Reading a Nanobody Interface on a Carrier Domain, One Mutant at a Time

A binder for this site must satisfy two kinds of chemistry at once. Leu39, Pro40, Val62, Leu66 and Val67 of the target offer greasy surface, which rewards well-fitted nonpolar or aromatic side chains. Among them sit Arg32, Asp41, Lys59 and Lys63, whose charges reward a matching partner and penalize a mismatched one. Asn44 adds a neutral polar group.

The target is a carrier domain-containing protein from the Microgenomates group; carrier domains typically hold reaction intermediates on a flexible prosthetic arm while enzymes work on them. The binder is a nanobody, a single antibody domain that reaches its target mainly through three loops, CDR1, CDR2 and CDR3. Residues are numbered sequentially along each chain.

Target sequence: MDRQDILKTIQTVCSETIGIDPKEITPHADLRDDLGLSLPDIANILTNLQAPLHLVIPKEQVKSLLVDMVTVEDIITFVEDELVMS

Starting nanobody: QVQLVETGGGLVQAGGSLRLSCAASGNISSIAAYGWFRQAPGKQRELVAAIINGWLELYADSVKGRFTISRDNTKGSVYLQMNSLKPEDTAVYYCAAETESRGGPAQSYWGRGTQVTVSS

Computed backbone of the complex, before any changes:
């Protein structure tokens, strides 16, 4: 699964979870300032990424990700890293 | 629709402790997360601690083991217990409250902030 496929999956999950336009979801977009996502929203998106990406994200890892993630690029990088390790 | 008022800031020596309080009022039933953010002069505002849906507590690495977030559901108050304070903790501390998105951007509410100054 390449970076563009990952981005499309993120766009789909965000649209289905939150209802924002997938076109707004670009790698540079700030999750909070550009997309208007709250911490609960980001947690829900991470949870909903698990099935389509065949990932399991433990609760403690969700906590760490919520502290560190700023942009869509950060989500893409996390997914790339997890897929390499599987 | 939601008002947040921080108290408990002040001047303290390094190694000391402070307890910040945040009183939330208004239509608080829709709030899904409470958090504490801080901003030092010349720096970007950063997340310090948050409690999401009353059970998911998270902390910035710089404060783990020293700071504790808690919530009194009966009073609608959120607290930040700050122990082993360092000069690097000097900042304006903001209470924040957030809703979940429901077909549009989430709502965020912010207090006016309270100054915490840690002298060496």
């Amino acid at each position: 699964m390449d970076r563009q496929d990952i981005l499309k999956t993120i766009q789909t999950v965000c649209s289905e979870t939150i209802g924002i336009d997938p076109k707004e979801i670009t790698p540079h977009a700030d999750l909070r300032d550009d997309l208007g996502l709250s911490l609960p929203d980001i947690a829900n998106i991470l949870t909903n990424l698990q099935a389509p990406l065949h990932l399991v994200i433990p609760k403690e890892q969700v906590k760490s990700l919520l502290v560190d993630m700023v942009t869509v690029e950060d989500i893409i990088t996390f997914v790339e890293d997890e897929l390499v390790m599987s | 629709q939601v008002q947040l008022v921080e108290t408990g800031g002040g001047l303290v020596q390094a190694g000391g402790s402070l307890r910040l309080s945040c009183a939330a009022s208004g239509n608080i039933s829709s709030i899904a997360a409470y958090g504490w953010f801080r901003q030092a002069p010349g720096k970007q505002r950063e997340l310090v601690a948050a409690i999401i849906n009353g059970w998911l507590e998270l902390y910035a690495d710089s404060v783990k083991g020293r700071f504790t977030i808690s919530r009194d559901n009966t009073k609608g108050s959120v607290y930040l217990q700050m122990n082993s304070l360092k000069p690097e903790d000097t900042a304006v501390y903001y209470c924040a409250a957030e809703t979940e998105s429901r077909g549009g951007p989430a709502q965020s509410y912010w207090g006016r902030g309270t100054q915490v100054t840690v002298s060496s």

Every structure here, and every verdict on binding, is computed by a model; none has been measured. The model finds no placement of the starting nanobody that it trusts, so its contacts cannot yet be read. Each mutant is compared with the working design, the best found so far, and replaces it only if predicted to be better.

The first mutant carries Leu58Arg, in CDR2. It is less likely to bind, by the model, and the starting nanobody remains the working design. The mutation trades a greasy side chain for a long, positively charged one. Neither version has a trusted placement, so no contact explains the result.

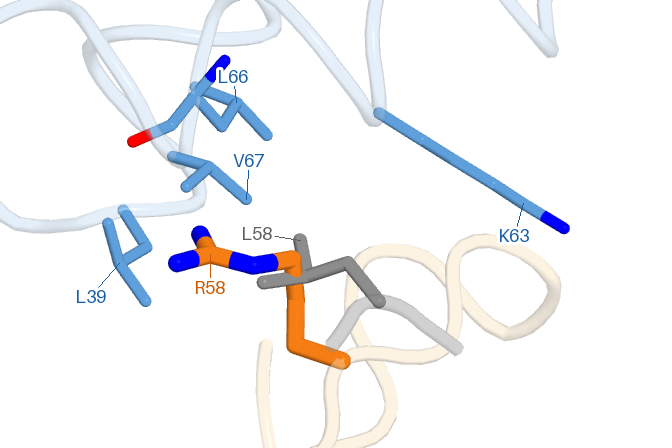
Leu58Arg in close-up, with the old side chain in gray, the new one in orange and the target's Leu39, Lys63, Leu66 and Val67 in blue. The close-ups each come from a single predicted structure, whose polar contacts are dashed; a bond that most other predictions lack is treated as absent in the text.

The next mutation, Glu100Ser, is in CDR3. The mutant is predicted to bind worse, and it is set aside. Serine is shorter than glutamate and carries no charge, but with no reliable placement before or after, the role of either side chain remains open.

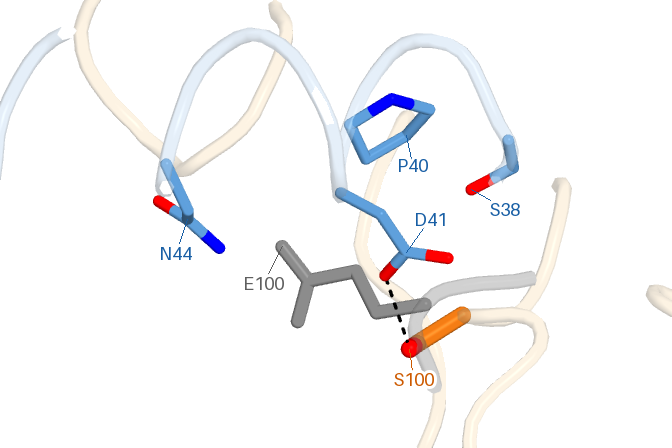
Glu100Ser, shown with Ser38, Pro40, Asp41 and Asn44 of the target.

Two CDR2 mutations now come together, Leu56Tyr and Leu58Ile. The modelled interface improves, and this mutant becomes the working design. A trusted placement appears: the binder's Tyr56 lies against the target's Lys59, Val62 and Lys63, while its Ile58 rests on Lys63 and Val67. A tyrosine ring can plausibly cover both the valine and the carbon chains of the lysines, but the pair was tested jointly, so neither mutation can claim the gain.

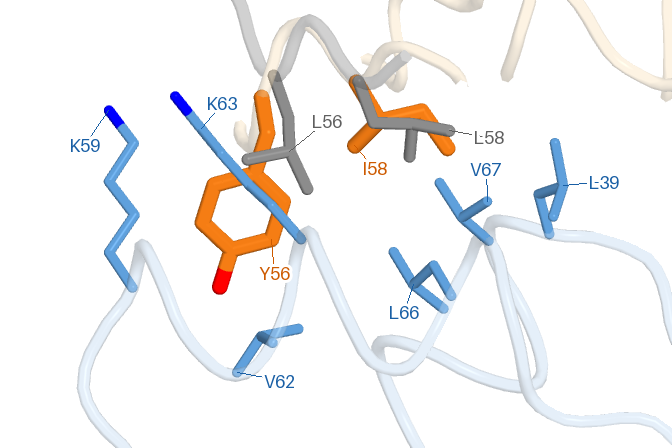
Leu56Tyr and Leu58Ile beside the target's Leu39, Lys59, Val62, Lys63, Leu66 and Val67.

Another pair follows, Ile58Trp in CDR2 and Gly103Phe in CDR3. Predicted binding is greatly reduced, and the working design stands. Ile58 had been resting on the target's Lys63 and Val67, and Gly103 had only grazed Ile18; the mutant loses its trusted placement altogether. Both mutations add a large aromatic group, so crowding is a likely cause, though the pair does not show which one matters.

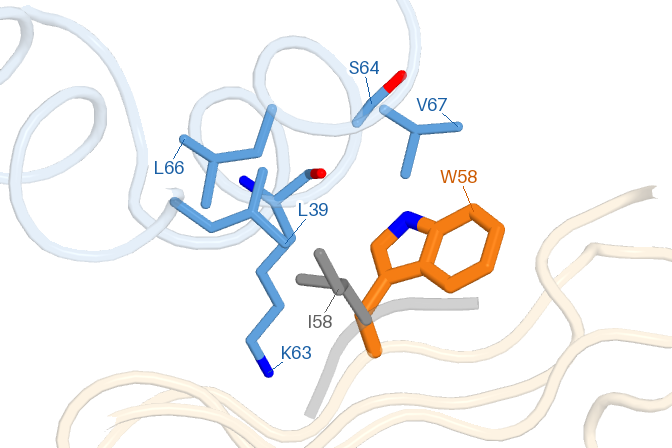
Ile58Trp, drawn with Leu39, Lys63, Ser64, Leu66 and Val67 of the target.

Trp55Tyr changes one aromatic residue of CDR2 into another. The mutant is predicted to bind far better and becomes the working design. Trp55 had covered the target's Ala43 and Val62; Tyr55 instead lies against Lys59, and its backbone hydrogen-bonds with that lysine. Nearby, the binder's Asn53 gains a hydrogen bond with the target's Asn44, and Tyr56 reaches Ala43 and Leu66. In exchange, the binder's Leu47 leaves Leu39 and its Glu100 leaves Pro40. The smaller ring may let the rest of the loop settle closer.

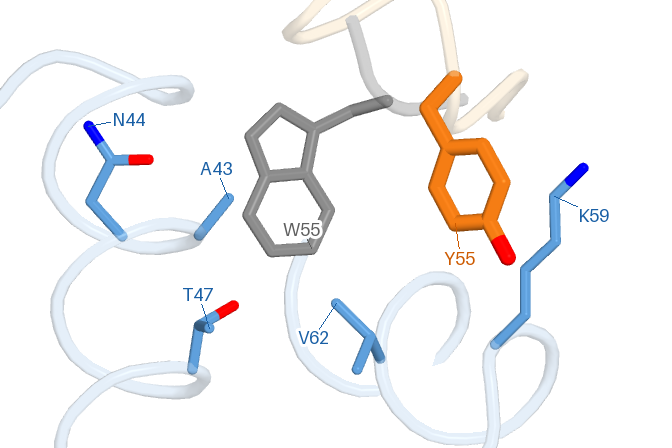
Trp55Tyr near the target's Ala43, Asn44, Thr47, Lys59 and Val62.

Ile58Thr returns to position 58 with a single mutation. By the model, this mutant is much less likely to bind, so isoleucine stays. The contacts of Ile58 with the target's Lys63 and Val67 vanish along with the trusted placement. Threonine is smaller and more polar than isoleucine, which probably suits this largely greasy contact poorly.

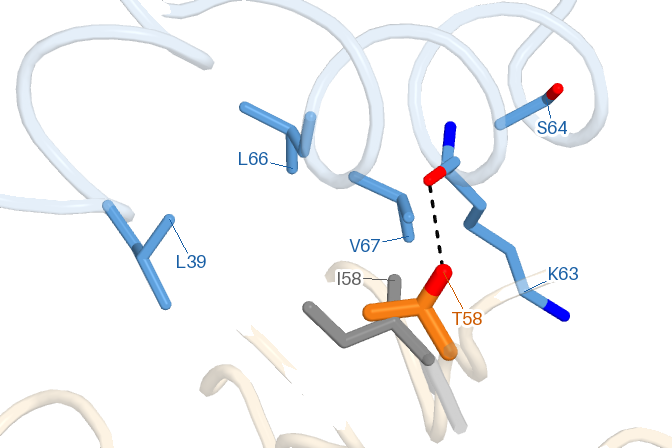
Ile58Thr, with Leu39, Lys63, Ser64, Leu66 and Val67 of the target drawn.

In CDR3, Glu98Asp keeps the negative charge but shortens the side chain. The mutation is predicted to destabilize the complex strongly, and it is not kept. Curiously, Asp98 makes every contact that Glu98 made: a salt bridge with the target's Arg32, contact with Ser38, and a side-chain hydrogen bond to the backbone of Leu39. The whole nanobody shifts, however. Ala32 leaves Pro40, and the hydrogen bonds of Asn53 with Asn44 and of the Tyr55 backbone with Lys59 are lost, while the binder's Phe37, Arg45 and Leu47 find new partners in Arg32, Asp33 and Leu39. Perhaps the shorter acid can hold its contacts only by pulling the binder out of position.

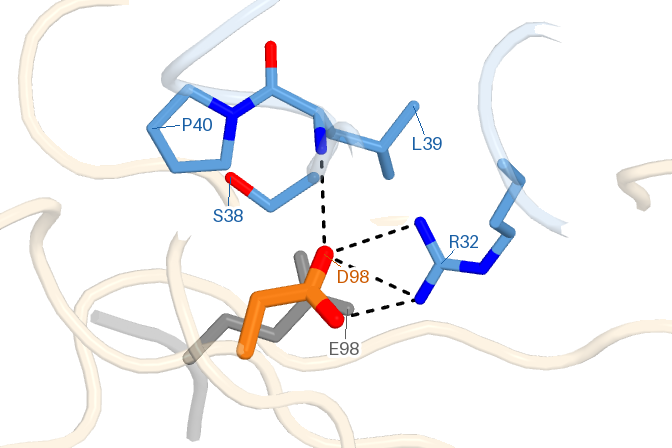
Glu98Asp beside Arg32, Ser38, Leu39 and Pro40 of the target.

Asn53Asp swaps a neutral amide in CDR2 for an acid of nearly the same size. Predicted binding is greatly reduced, and asparagine is retained. Asn53 had hydrogen-bonded with the target's Asn44; Asp53 keeps no steady contact. The Tyr55 backbone also loses its bond with Lys59, and Tyr56 gives up Ala43 and Val62. New contacts from Glu100 to Pro40 and from Ser101 to Ile18 do not make up for this. The neutral amide seems to be the better match for Asn44.

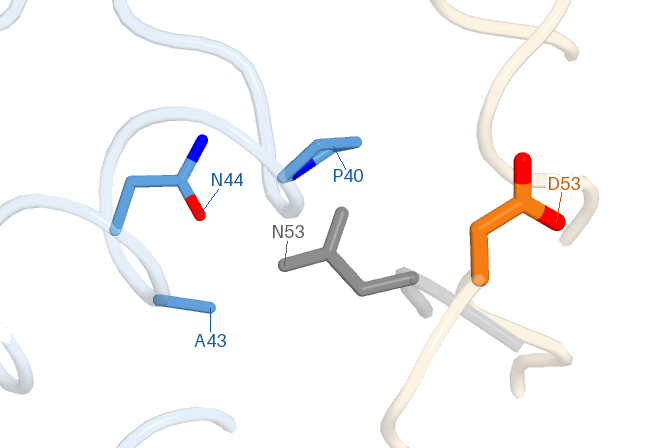
Asn53Asp and the target's Pro40, Ala43 and Asn44.

Glu98Arg reverses the charge at position 98. The modelled interface deteriorates badly, and glutamate remains. Glu98 had paired with the target's Arg32, and the mutant has no trusted placement. Arginine would bring a positive charge toward another, so repulsion is the likely reason.

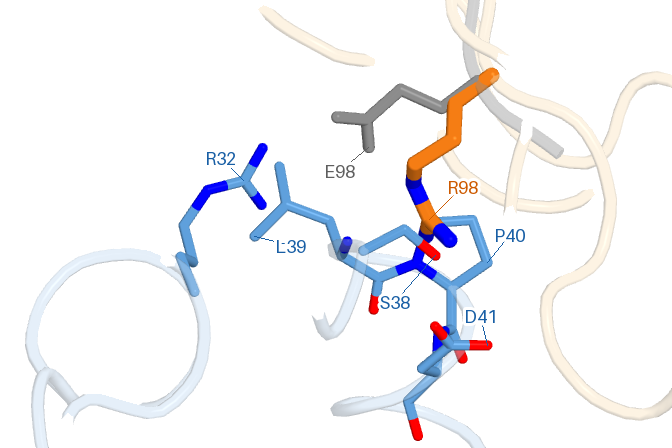
Glu98Arg laid onto the earlier design's placement, with Arg32, Ser38, Leu39, Pro40 and Asp41 of the target.

Ala32Phe puts a large ring in CDR1. This mutant, too, is predicted to bind far worse, and the working design is unchanged. Ala32 had sat against the target's Pro40; with phenylalanine there, the trusted placement is lost. The small side chain probably fits a space that the ring overfills.

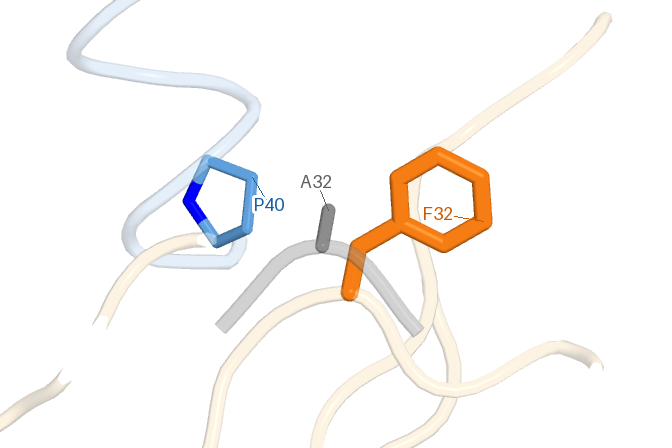
Ala32Phe next to the target's Pro40.

Asn53Ile makes position 53 greasy instead of polar. The mutant is less likely to bind, by the model, and asparagine stays again. Ile53 has no steady contact with the target, so the hydrogen bond with Asn44 is lost. Tyr55 picks up a hydrogen bond with Asn44 but leaves Lys59, and Tyr56 leaves Ala43. As with aspartate, what is missing seems to be the neutral polar group.

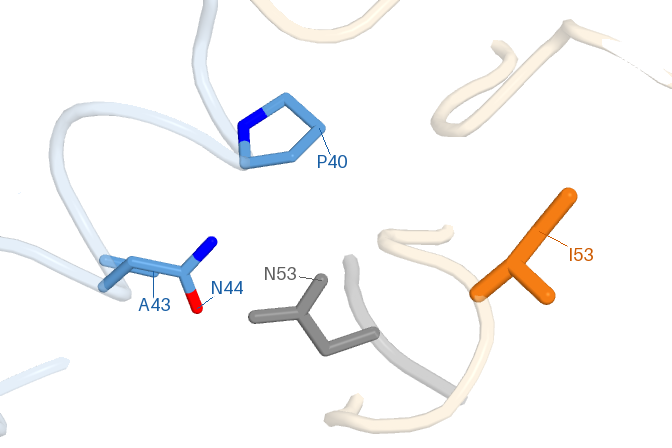
Asn53Ile, drawn with Pro40, Ala43 and Asn44 of the target.

Ser101Gln lengthens a polar side chain in CDR3. It is predicted to destabilize the complex, and it is not carried forward. Ser101 had hydrogen-bonded with the target's Asp41 through both its backbone and its side chain; Gln101 lies against Ile18 instead. Ile58 gains Leu66, but the binder's Glu57 loses a salt bridge with Lys59. The longer side chain probably cannot keep the compact arrangement beside Asp41.

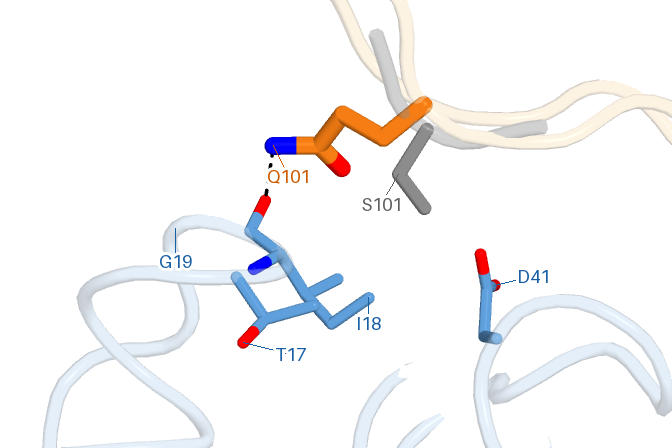
Ser101Gln, the old binder laid onto the new placement, with the target's Thr17, Ile18, Gly19 and Asp41.

Ile58Met and Ser101Arg are made together, in CDR2 and CDR3. Predicted binding falls sharply, and neither mutation is kept. Yet contacts are gained: Met58 keeps Lys63 and Val67 and adds Leu66, while Arg101 covers the target's Ile18, Ile20 and Leu37, hydrogen-bonds through its side chain to the backbone of Leu35, and keeps its backbone bond to Asp41. The losses are Tyr56 from Leu66 and the Glu57 salt bridge with Lys59. These contacts do not account for so large a drop, nor can it be assigned to one mutation.

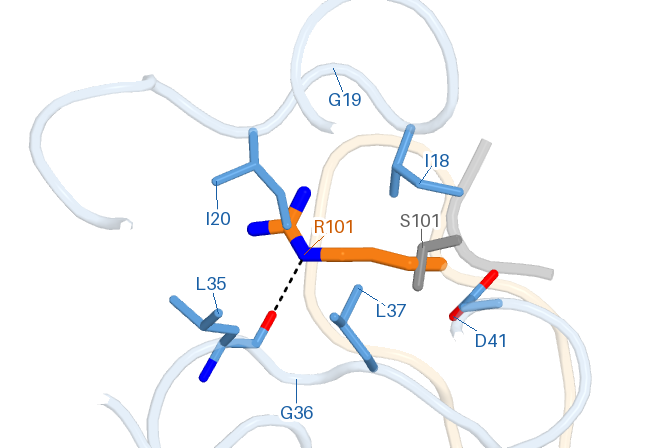
Ser101Arg among Ile18, Gly19, Ile20, Leu35, Gly36, Leu37 and Asp41 of the target.

Tyr55Ser and Tyr56Gly remove two neighboring rings from CDR2. The mutant is predicted to bind worse, so both tyrosines stay. Ser55 only grazes the target's Ala43 and Lys63, and Gly56 touches nothing steadily, where Tyr56 had covered Ala43, Lys59, Val62, Lys63 and Leu66. The Asn53 bond with Asn44 and the Glu57 salt bridge with Lys59 go as well, despite new contacts from Leu47 to Leu39 and from Glu100 to Pro40. Loss of aromatic surface is the plain explanation, shared between the two positions.

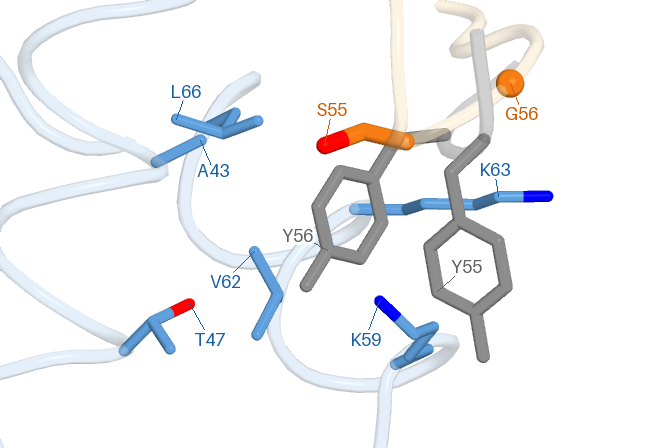
Tyr55Ser and Tyr56Gly near the target's Ala43, Thr47, Lys59, Val62, Lys63 and Leu66.

Ala33Phe enlarges the other CDR1 alanine. The model rates this mutant much less likely to bind, and alanine is retained. Phe33 still touches the target's Pro40, as Ala33 did, but CDR3 suffers: Glu98 loses Ser38 and its bond to the backbone of Leu39, and the backbone of Thr99 loses its hydrogen bond with Ser38. The added bulk probably pushes that loop away.

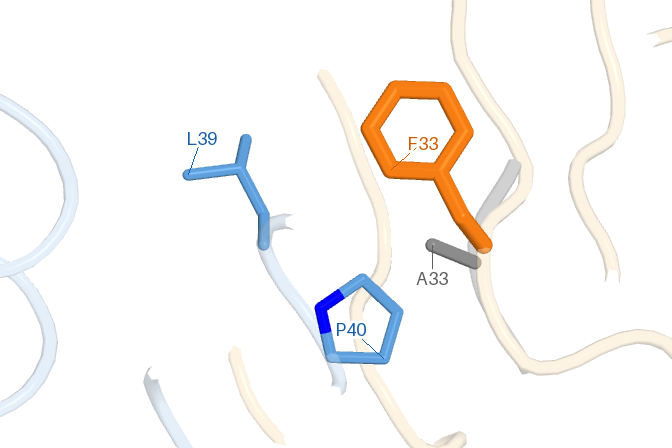
Ala33Phe with Leu39 and Pro40 of the target.

Ala32Met in CDR1 is paired with Ile52Phe in CDR2. The modelled interface deteriorates, and the working design stays as it was. Met32 still meets the target's Pro40, and Phe52 keeps Leu39 and Pro40 while adding Leu66. Phe37 and Leu47 also gain Arg32 and Leu39, and Ile58 gains Leu66. Against that, Asn53 loses Asn44 and Tyr55 loses Lys59. The extra bulk may disturb those neighbors, but the blame cannot be divided.

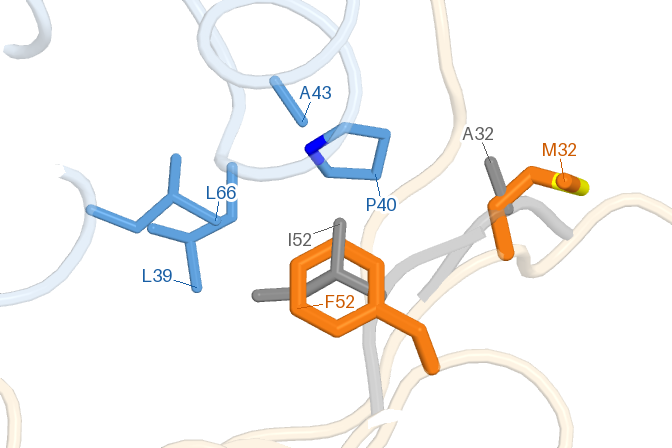
Ala32Met and Ile52Phe beside the target's Leu39, Pro40, Ala43 and Leu66.

Glu100Leu replaces an acid in CDR3 with a greasy side chain. Predicted binding is essentially unchanged, and the working design keeps glutamate. Glu100 hydrogen-bonds with the target's Asn44; Leu100 lies against Pro40 and Asp41 instead. One kind of contact seems to pay for the other.

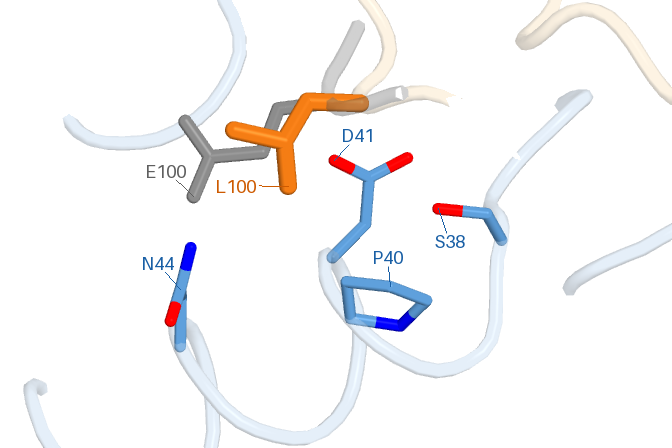
Glu100Leu, shown with Ser38, Pro40, Asp41 and Asn44 of the target.

Ile52Val trims a branched, greasy side chain in CDR2 by one carbon. The mutation is predicted to stabilize the complex by a large margin, and the mutant becomes the working design. Val52 keeps the target's Leu39 and Pro40 and also meets Leu66, as does Ile58, although Glu57 loses its salt bridge with Lys59. The slimmer side chain may allow a closer fit, but these modest changes do not fully explain so large a gain.

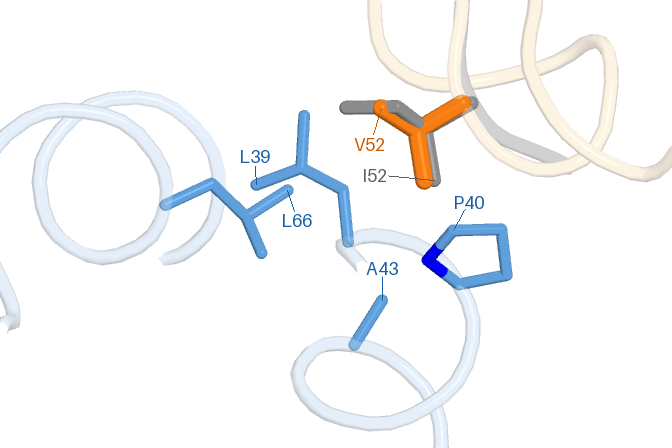
Ile52Val, with the target's Leu39, Pro40, Ala43 and Leu66.

Tyr56Ser tests one of the CDR2 tyrosines by itself. The mutant is predicted to bind worse, and the tyrosine stays. Ser56 hydrogen-bonds with the target's Lys63 but gives up the broad contact with Ala43, Lys59, Val62 and Leu66. Val52 leaves Leu66, and Asn53 loses both Pro40 and Asn44; new contacts from Phe37 to Arg32 and from Leu47 to Leu39 and Val67 do not compensate. One small polar group is probably a poor substitute for a ring here.

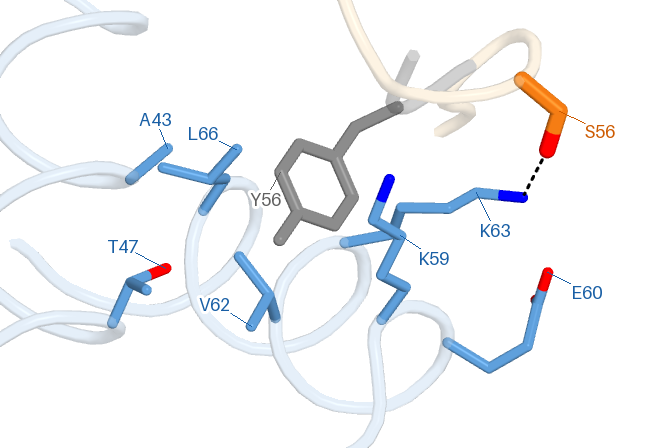
Tyr56Ser near Ala43, Thr47, Lys59, Glu60, Val62, Lys63 and Leu66 of the target.

The overall best by prediction is therefore the working design with Ile52Val, which also carries Trp55Tyr, Leu56Tyr and Leu58Ile. It is predicted to bind far better than the starting nanobody, with a placement the model trusts.

Final nanobody: QVQLVETGGGLVQAGGSLRLSCAASGNISSIAAYGWFRQAPGKQRELVAAIVNGYYEIYADSVKGRFTISRDNTKGSVYLQMNSLKPEDTAVYYCAAETESRGGPAQSYWGRGTQVTVSS

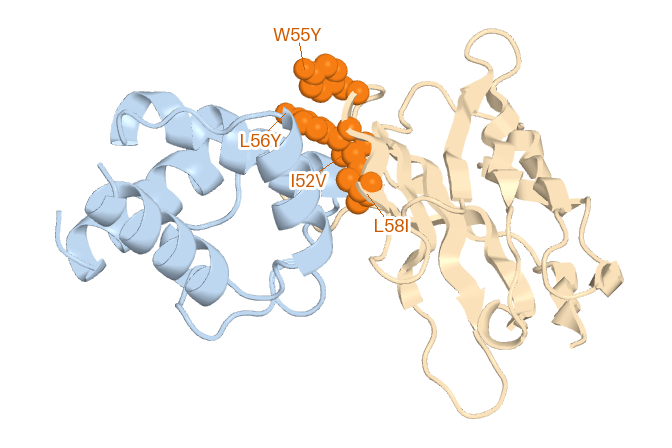
The whole final complex, with the target in pale blue, the binder in pale orange and the side chains that differ from the start as orange spheres.

What this target wants, as far as the predictions show, is a snug CDR2 flanked by small CDR1 residues and an acidic anchor in CDR3. In CDR2, they favor a tyrosine at position 56, spread over the target's Ala43, Lys59, Val62, Lys63 and Leu66, and tyrosine rather than tryptophan at 55, against Lys59. Position 58 favors isoleucine, over Lys63, Leu66 and Val67; threonine fares far worse, while tryptophan and methionine failed only in company with other mutations. Position 52 favors valine over isoleucine, against Leu39, Pro40 and Leu66. Position 53 favors a neutral amide facing Asn44, not an acid or a greasy chain.

In CDR3, position 98 favors glutamate, whose charge and length both seem to matter opposite Arg32. Position 101 favors serine over glutamine near Asp41. Position 100 is more forgiving, since glutamate and leucine are predicted to do equally well; serine looked worse there, but only in the starting nanobody. In CDR1, alanines at 32 and 33 suit the space beside Pro40. The predictions advise against phenylalanine at either alanine, positive charge facing Arg32, and loss of the Tyr56 ring. They also warn that added contacts alone do not promise a better binder.